# Editing a minibinder against a DksA/TraR zinc finger protein

The starting design was a 79-residue minibinder that laid two helices against a DksA/TraR C4-type zinc finger domain-containing protein from Actinomycetes.

Target sequence: MIIAPHHTETAPDQPLELLRTMLEEQFVLQTRRLTELTIYGRLPGHAGYDPNTLDILTTSARQAIADTAQALRRMTEGTYGRCEQCQRPIPLGRLREVPHARYCTRCHRHRGS

Starting binder: MDDSDDFFERFFREQVKQWQRMIEIFMKEFEEVLSSDTPDTDSLKELWESFVEFIEDMAEHMTIMLEFFDDPRRRRRRR

Backbone model:
Amino acid sequence: MIIAPHHTETAPDQPLELLRTMLEEQFVLQTRRLTELTIYGRLPGHAGYDPNTLDILTTSARQAIADTAQALRRMTEGTYGRCEQCQRPIPLGRLREVPHARYCTRCHRHRGS
Amino acid sequence: MDDSDDFFERFFREQVKQWQRMIEIFMKEFEEVLSSDTPDTDSLKELWESFVEFIEDMAEHMTIMLEFFDDPRRRRRRR
Repeated sequence: MIIAPHHTETAPDQPLELLRTMLEEQFVLQTRRLTELTIYGRLPGHAGYDPNTLDILTTSARQAIADTAQALRRMTEGTYGRCEQCQRPIPLGRLREVPHARYCTRCHRHRGS
Repeated sequence: MDDSDDFFERFFREQVKQWQRMIEIFMKEFEEVLSSDTPDTDSLKELWESFVEFIEDMAEHMTIMLEFFDDPRRRRRRR
């Protein structure tokens, strides 16, 4: 097991670049997923999926695409990492777990359970 | 910065691969219906209609993707 101590408090560009890469990879993966689900819905037998399951999966893929696209646009605009509710910075630890997060930990807790 | 151009290129390359795979999937479905003991014209018609609808869905996806990459603040290299 390899444990790498990372003390990057003085190198903000490195964490942002990692987050951008994660978002870009998610965008590509989720667009691929949406395309696959679209073809399954058009094939005879729906590739073995029932239509309700395809709808749920398709909706999830669309949401993931929208989330990553919005986060990437915020990086271009310079507003990435700000809570949409309170405008305070979103903690880096939360962004590492959820790169497309729109709310800080406190505001997220009040909105989602 | 070359990072933005690299992402656009990787994304479009992946899209081309996805389109190729999807077209092949439908062609294989046509081959299966045509190679059955009793090819059913209703099944061929339905499969063709599904293929047309799939192409329409793909055209819509492409339009959305182009809008995502159309950022007025992008570096301009137009001729």

None of these binders was made or tested, and all structures and binding effects are predictions.

On the binder's first helix, F7 and F11 rested against target F27, while D3, R10 and E14 formed salt bridges with target R20, E24 and R32. Farther along, binder M22, I25 and F26 gathered around target I39. The second helix ran back alongside, presenting S50, E53, F54 and D57 to target R42 and setting F68 among target F27, A69, L72 and R73.

Each variant was built on the baseline, meaning the best design so far, and compared with it.

## D3R and E14D

Binder D3 paired with target R20 but lay near the similarly charged E17. Binder E14 touched target V28 and formed a salt bridge with R32. Against the target, the edited form was predicted to perform better than the start, and it became the baseline.

The new arginine formed salt bridges with target E17 and E24 and a hydrogen bond with T21, although it lay against the positive R20. The shorter D14 kept both its target partners. Arginine looked well matched to the nearby acids, but neither edit could be credited separately.

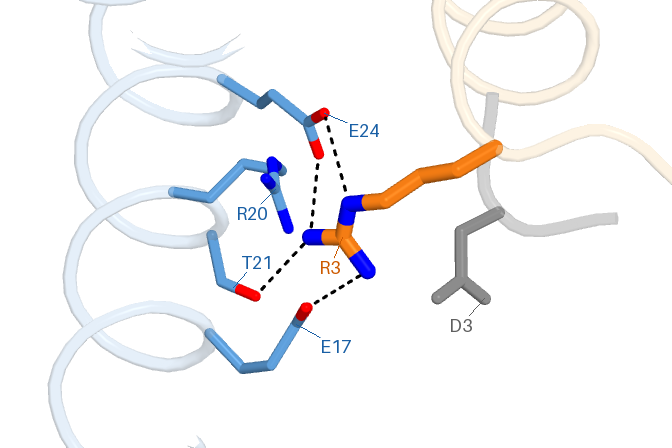
D3R is shown with the old side chain in gray, the new one in orange, and target E17, R20, T21 and E24 in blue. The close-ups each come from a single predicted structure, whose polar contacts are dashed; the text counts only contacts that most of the models share.

## P72L

Binder P72, late in the second helix, had no lasting contact with the target. Put simply, P72L made the binder stick more tightly in the prediction, and it was carried forward.

The leucine settled against target R73, which also gained contact with binder R75 and a salt bridge with binder D71, while losing a hydrogen bond to the backbone of binder F68. Proline disrupts helices, so leucine may have steadied this stretch as well as adding surface.

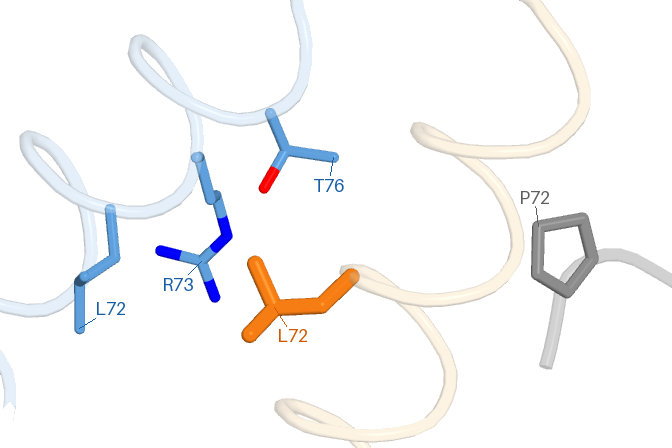
P72L is shown beside target L72, R73 and T76, with the old binder overlaid on the new pose.

## R3Q, F11S and I25M

On the first helix, R3 paired with target E17 and E24, F11 covered target F27, V28 and T31, and I25 met target I39 and L43. The sequence containing these edits bound with about the same predicted tightness, so the baseline stayed.

Q3 and S11 only grazed the target, and M25 kept target I39 alone. A new hydrogen bond from binder Q15 to target T35 may have compensated, or the lost contacts may have been worth little.

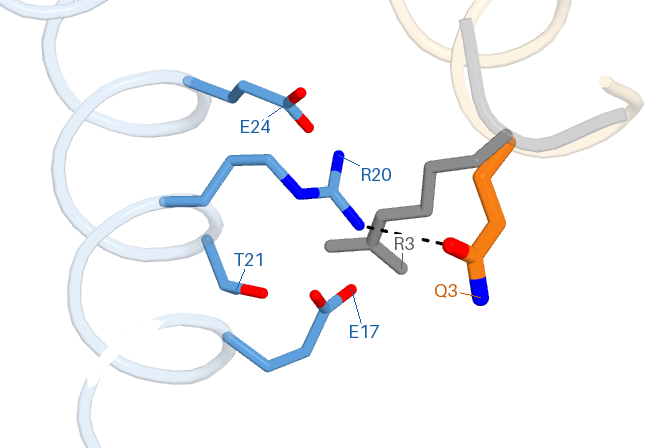
R3Q is shown with target E17, R20, T21 and E24.

## R3G

Binder R3, with its polar links to target E17, T21 and E24, was next changed alone. The R3G form was predicted to perform on a par with the baseline and was not kept.

Glycine made no stable contact. The arginine's salt bridges therefore seemed to add little, perhaps because water competes well for charges at the edge of an interface.

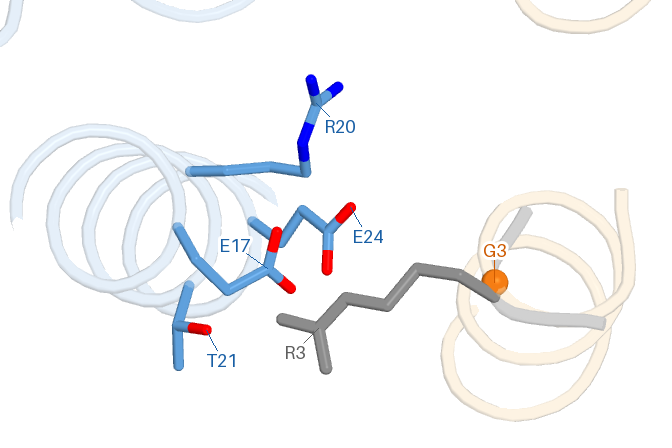
R3G is shown near target E17, R20, T21 and E24.

## R10W, D57N and R79N

Binder R10 and D57 formed salt bridges with target E24 and R42, respectively. The binder's terminal R79 touched target E77 and hydrogen-bonded to the backbone of T76. Together, the edits made the modelled binder stick less tightly, and they were dropped.

W10 lay across target E24, E25 and V28, N57 retained target T38, and N79 retained target E77. Both salt bridges and the hydrogen bond were gone. Removing the charge beside target R42 was one plausible cause, though it was not isolated.

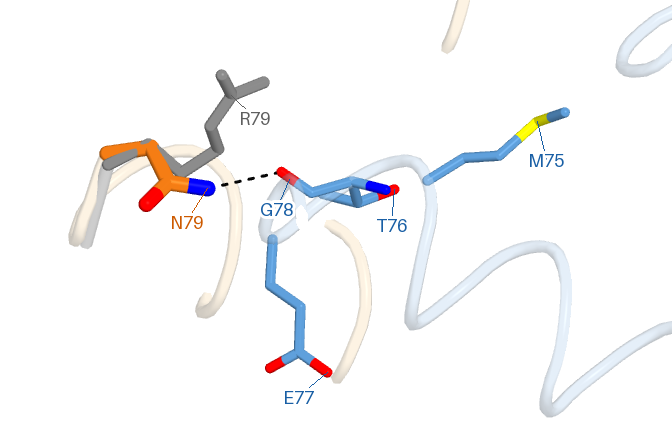
R79N is shown with target M75, T76, E77 and G78.

## R21G, F68E and R75W

Binder R21 paired with target E36, F68 nestled among target F27, A69, L72 and R73, and R75 lay along target R73, T76 and E77. The sequence containing these edits was predicted to bind far more loosely and was discarded.

G21 and W75 had no steady partners, and E68 only brushed target A69. Placing a charge in a largely nonpolar patch was probably costly, although the lost arginine contacts and a helix-weakening glycine could also have contributed.

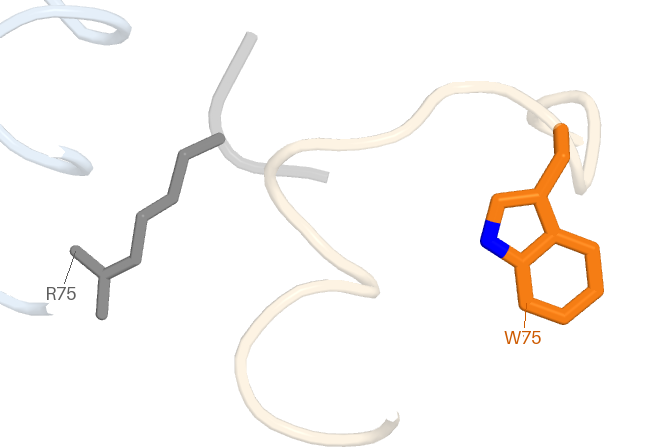
R75W is shown with the old binder overlaid on the new pose and no target residue near enough to draw.

## E29V and F68W

Binder E29 touched target L43, while F68 occupied the patch between target F27 and R73. Against the target, this form was computed to perform worse than the baseline, which stayed in place.

V29 met target P44 instead. W68 kept target F27, A69 and L72 but lost R73. The larger ring may have fitted less well than phenylalanine, though E29V could have shared the blame.

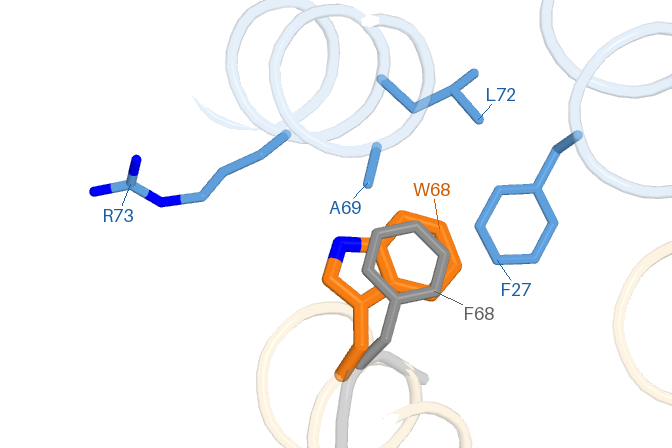
F68W is shown among target F27, A69, L72 and R73.

## F11V, E53G and F54S

Binder F11 covered target F27, V28 and T31. On the second helix, E53 formed a salt bridge with target R42, and F54 touched target I39. In the prediction, these edits made the binder stick more tightly, and all three entered the baseline.

V11 kept only target F27, G53 scarcely reached target R42, and S54 now rested against that arginine. Binder R10 switched from target E24 to E25, and binder Q15 gained a hydrogen bond to target T35. Smaller side chains may have let the helices settle differently, but the contacts did not clearly explain the gain.

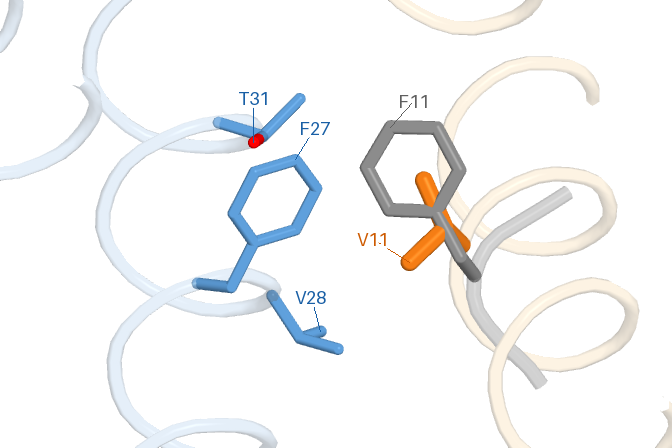
F11V is shown with target F27, V28 and T31.

## K17E and H61I

Binder K17 had no regular partner, whereas H61 touched target L34 and T38 and hydrogen-bonded to T35. The sequence containing both edits bound with essentially unchanged predicted tightness and was set aside.

Binder E17 stayed clear of the target, and I61 rested on target L34 and T35. Nonpolar contact may have made up for the lost hydrogen bond.

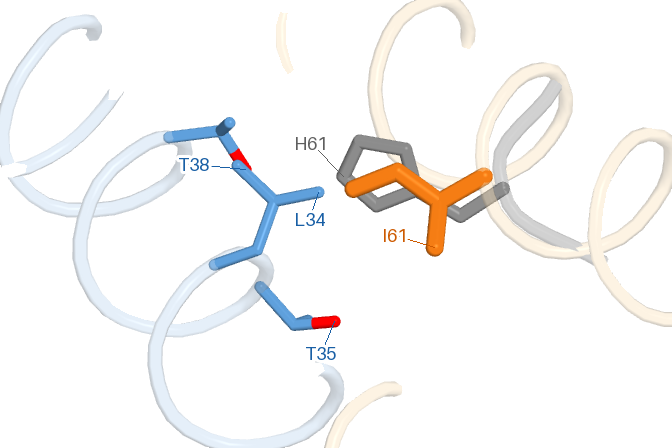
H61I is shown beside target L34, T35 and T38.

## R3D, D14E and F26W

Two of these edits restored starting residues. In the baseline, R3 paired with target E17 and E24, D14 paired with target R32, and F26 touched target L43. The edited form was predicted to perform about as well as the baseline and was not adopted.

D3 returned to target R20, E14 held target R32, and W26 reached target R42 as well as L43. Either the tryptophan offset a loss, or the first variant's edits mattered little in this background.

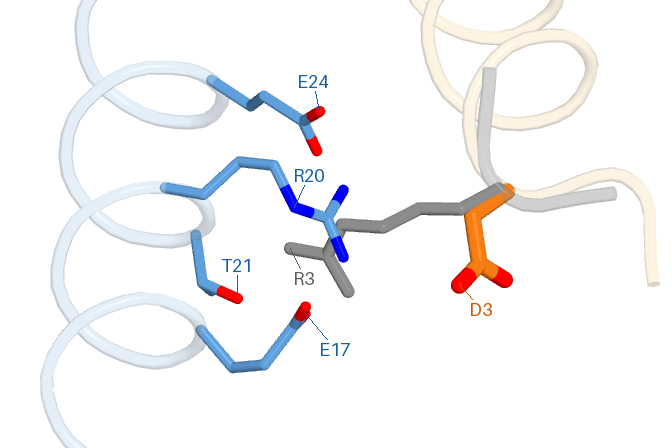
R3D is shown with target E17, R20, T21 and E24.

## F7L

Binder F7, early in the first helix, lay against target E24, F27 and L72. Put simply, F7L left the modelled binder sticking much as before, so the baseline kept F7.

Leucine held target E24 and F27 but no longer reached L72. A medium-sized nonpolar side chain was apparently enough here.

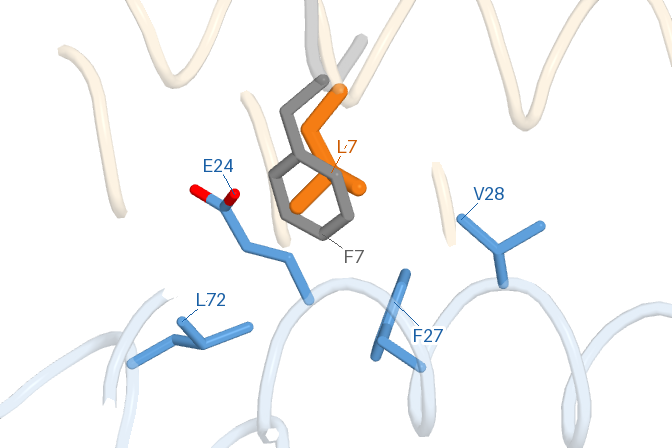
F7L is shown with target E24, F27, V28 and L72.

## F7Y, Q18P and M22L

Along the first helix, F7 touched target E24, F27 and L72, Q18 touched target T35, and M22 touched target I39. The sequence containing these edits bound far more loosely in the prediction and was rejected.

Y7 and L22 preserved the old contacts, but P18 only skimmed the target, and binder F26, S50 and M58 all lost interactions. Proline in mid-helix may have distorted the binding face, although the tyrosine's added hydroxyl could not be ruled out.

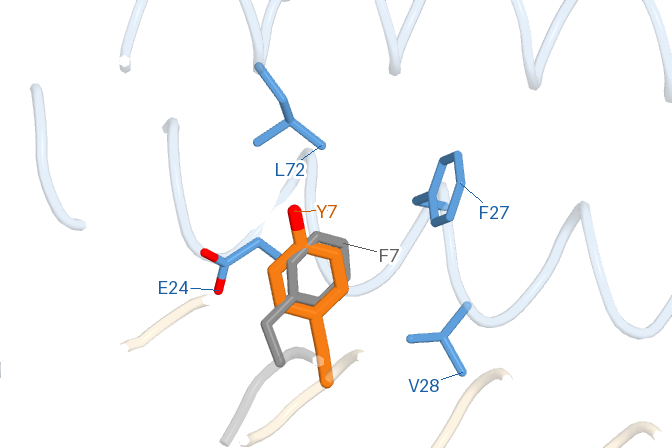
F7Y is shown beside target E24, F27, V28 and L72.

## F7Y, D57Y and R79H

Binder F7 sat against target E24, F27 and L72, D57 paired with target R42, and R79 touched target T76 and E77. Against the target, this form was predicted to perform far worse than the baseline, and it went no further.

This time Y7 hydrogen-bonded to the backbone of target E24 and left F27 and L72. Y57 traded the salt bridge for contact with target T35 and T38, and H79 kept only target E77. Losing the charge pair and the cover over target F27 may both have hurt.

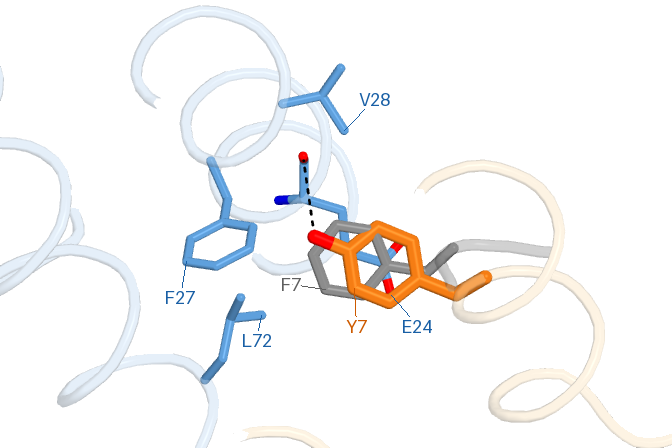
F7Y in this variant is shown with target E24, F27, V28 and L72.

## D57E and F68Q

On the second helix, D57 paired with target R42, and F68 sat among target F27, A69, L72 and R73. The two edits made the binder stick far less tightly in the model, and neither was kept.

E57 preserved the salt bridge and added another with target R62, whereas Q68 retained only target A69. That pointed to the loss of phenylalanine as the likelier cause, though the longer acid might have carried its own cost.

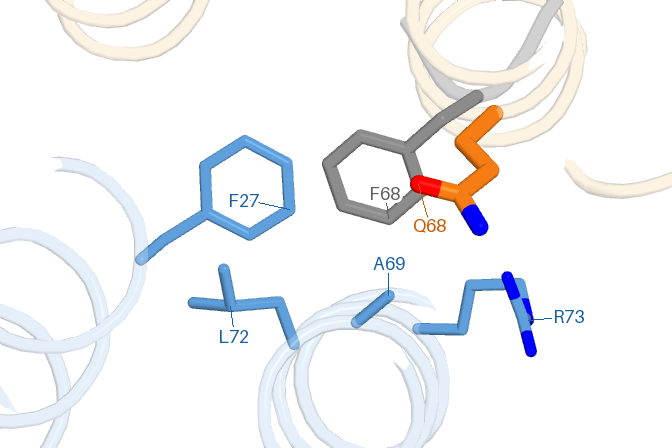
F68Q is shown among target F27, A69, L72 and R73.

## Q15T, M22W and R79Q

Binder Q15 hydrogen-bonded to target T35, M22 touched target I39, and R79 met target T76 and E77. The sequence containing these edits was expected to bind about as tightly as the baseline, which was retained.

T15 lost contact, W22 stayed on target I39, and Q79 kept target E77. The hydrogen bond seemed dispensable, and position 22 appeared to have room for a large ring.

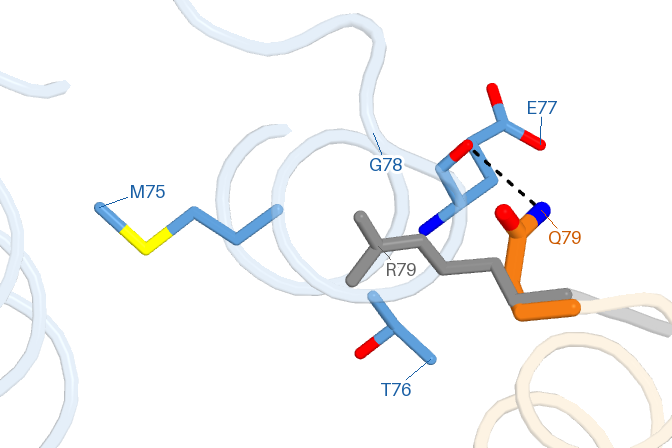
R79Q is shown near target M75, T76, E77 and G78.

## Q15W and R79M

These edits again replaced binder Q15, the partner of target T35, and binder R79, beside target T76 and E77. The resulting form performed on a par with the baseline in the prediction and was not carried forward.

W15 found no lasting partner, and M79 touched only target E77. This again suggested that neither position depended on a particular side chain.

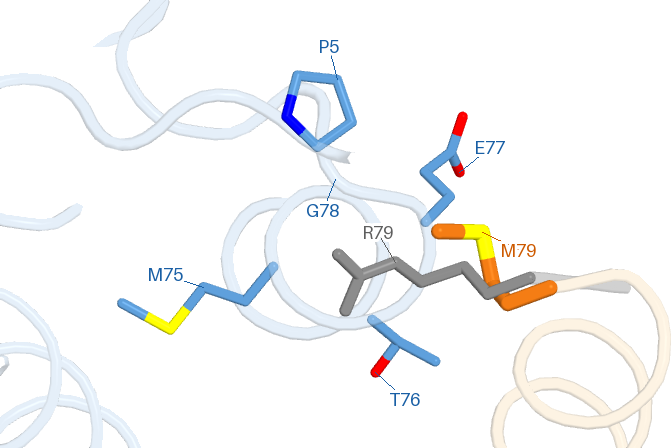
R79M is shown with target P5, M75, T76, E77 and G78.

## R3L

Binder R3 still contacted target E17, R20, T21 and E24. Put simply, R3L was predicted to leave the binder sticking about as before, and the baseline stood.

Leucine did not engage the target. As with glycine, removing a whole polar network had little effect, a reminder that a residue with many contacts may contribute little.

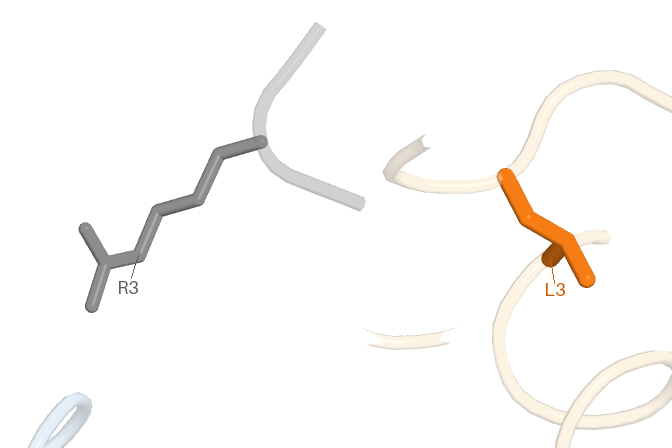
R3L is shown with the old binder overlaid on the new pose and no target residue within drawing distance.

## M58F and M65L

On the second helix, M58 touched target T35 and I39, while M65 had no consistent contact. The sequence containing both edits bound with much the same computed tightness and was not retained.

F58 kept target T35 but lost I39, while L65 picked up target F27 and T31. The gain and the loss may have cancelled, or both may have been minor.

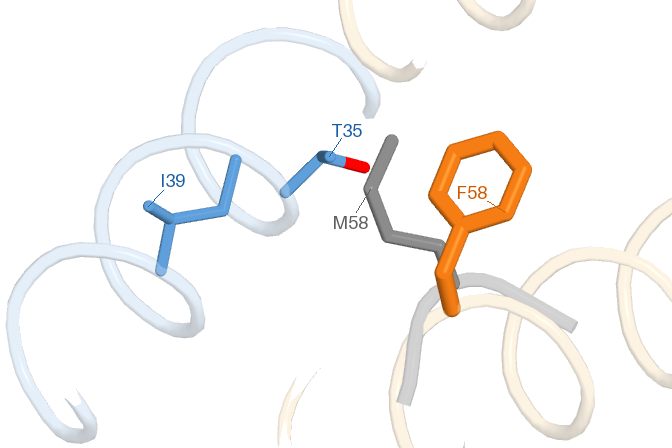
M58F is shown beside target T35 and I39.

## What the target wants from a binder

The best design came from the eighth variant and carried D3R, F11V, E14D, E53G, F54S and P72L. It was predicted to bind far better than the start, with a confidently modelled interface.

Final binder: MDRSDDFFERVFRDQVKQWQRMIEIFMKEFEEVLSSDTPDTDSLKELWESFVGSIEDMAEHMTIMLEFFDDLRRRRRRR

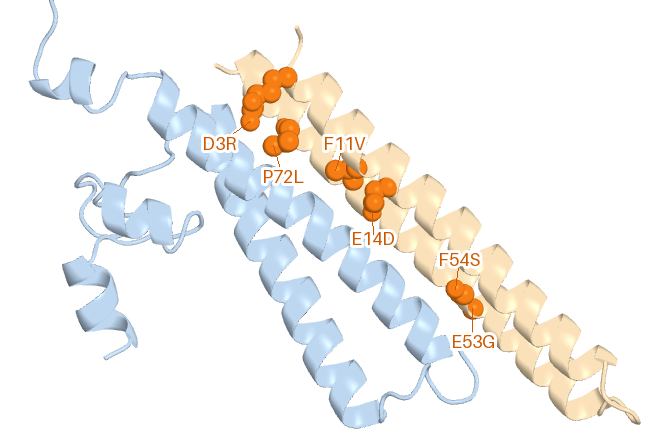
The final complex is shown with the target in pale blue, the binder in pale orange, and side chains that differ from the start as orange spheres.

The predictions favored phenylalanine at binder position 68, facing target F27, A69, L72 and R73. Variants with glutamate, glutamine or tryptophan there all lost ground, though each carried other edits. Nearby, leucine in place of proline at binder position 72 was the only gain traced to a single edit. At position 7, which also faced target F27, phenylalanine or leucine served, while both variants that included tyrosine fared far worse.

Around target R42, the predictions favored keeping binder D57, although it too was never changed alone. They also favored small residues at binder positions 53 and 54, in combination with valine at 11. Positions 3, 15 and 79 tolerated varied side chains, so their polar contacts appeared optional.

Overall, the modelled target preferred unbroken helices, nonpolar cover over its F27 patch and an aspartate beside its R42. The changes to avoid, judging from combined edits, were a polar or oversized residue at binder position 68, loss of the acid at 57, tyrosine at 7 and proline in the middle of the first helix.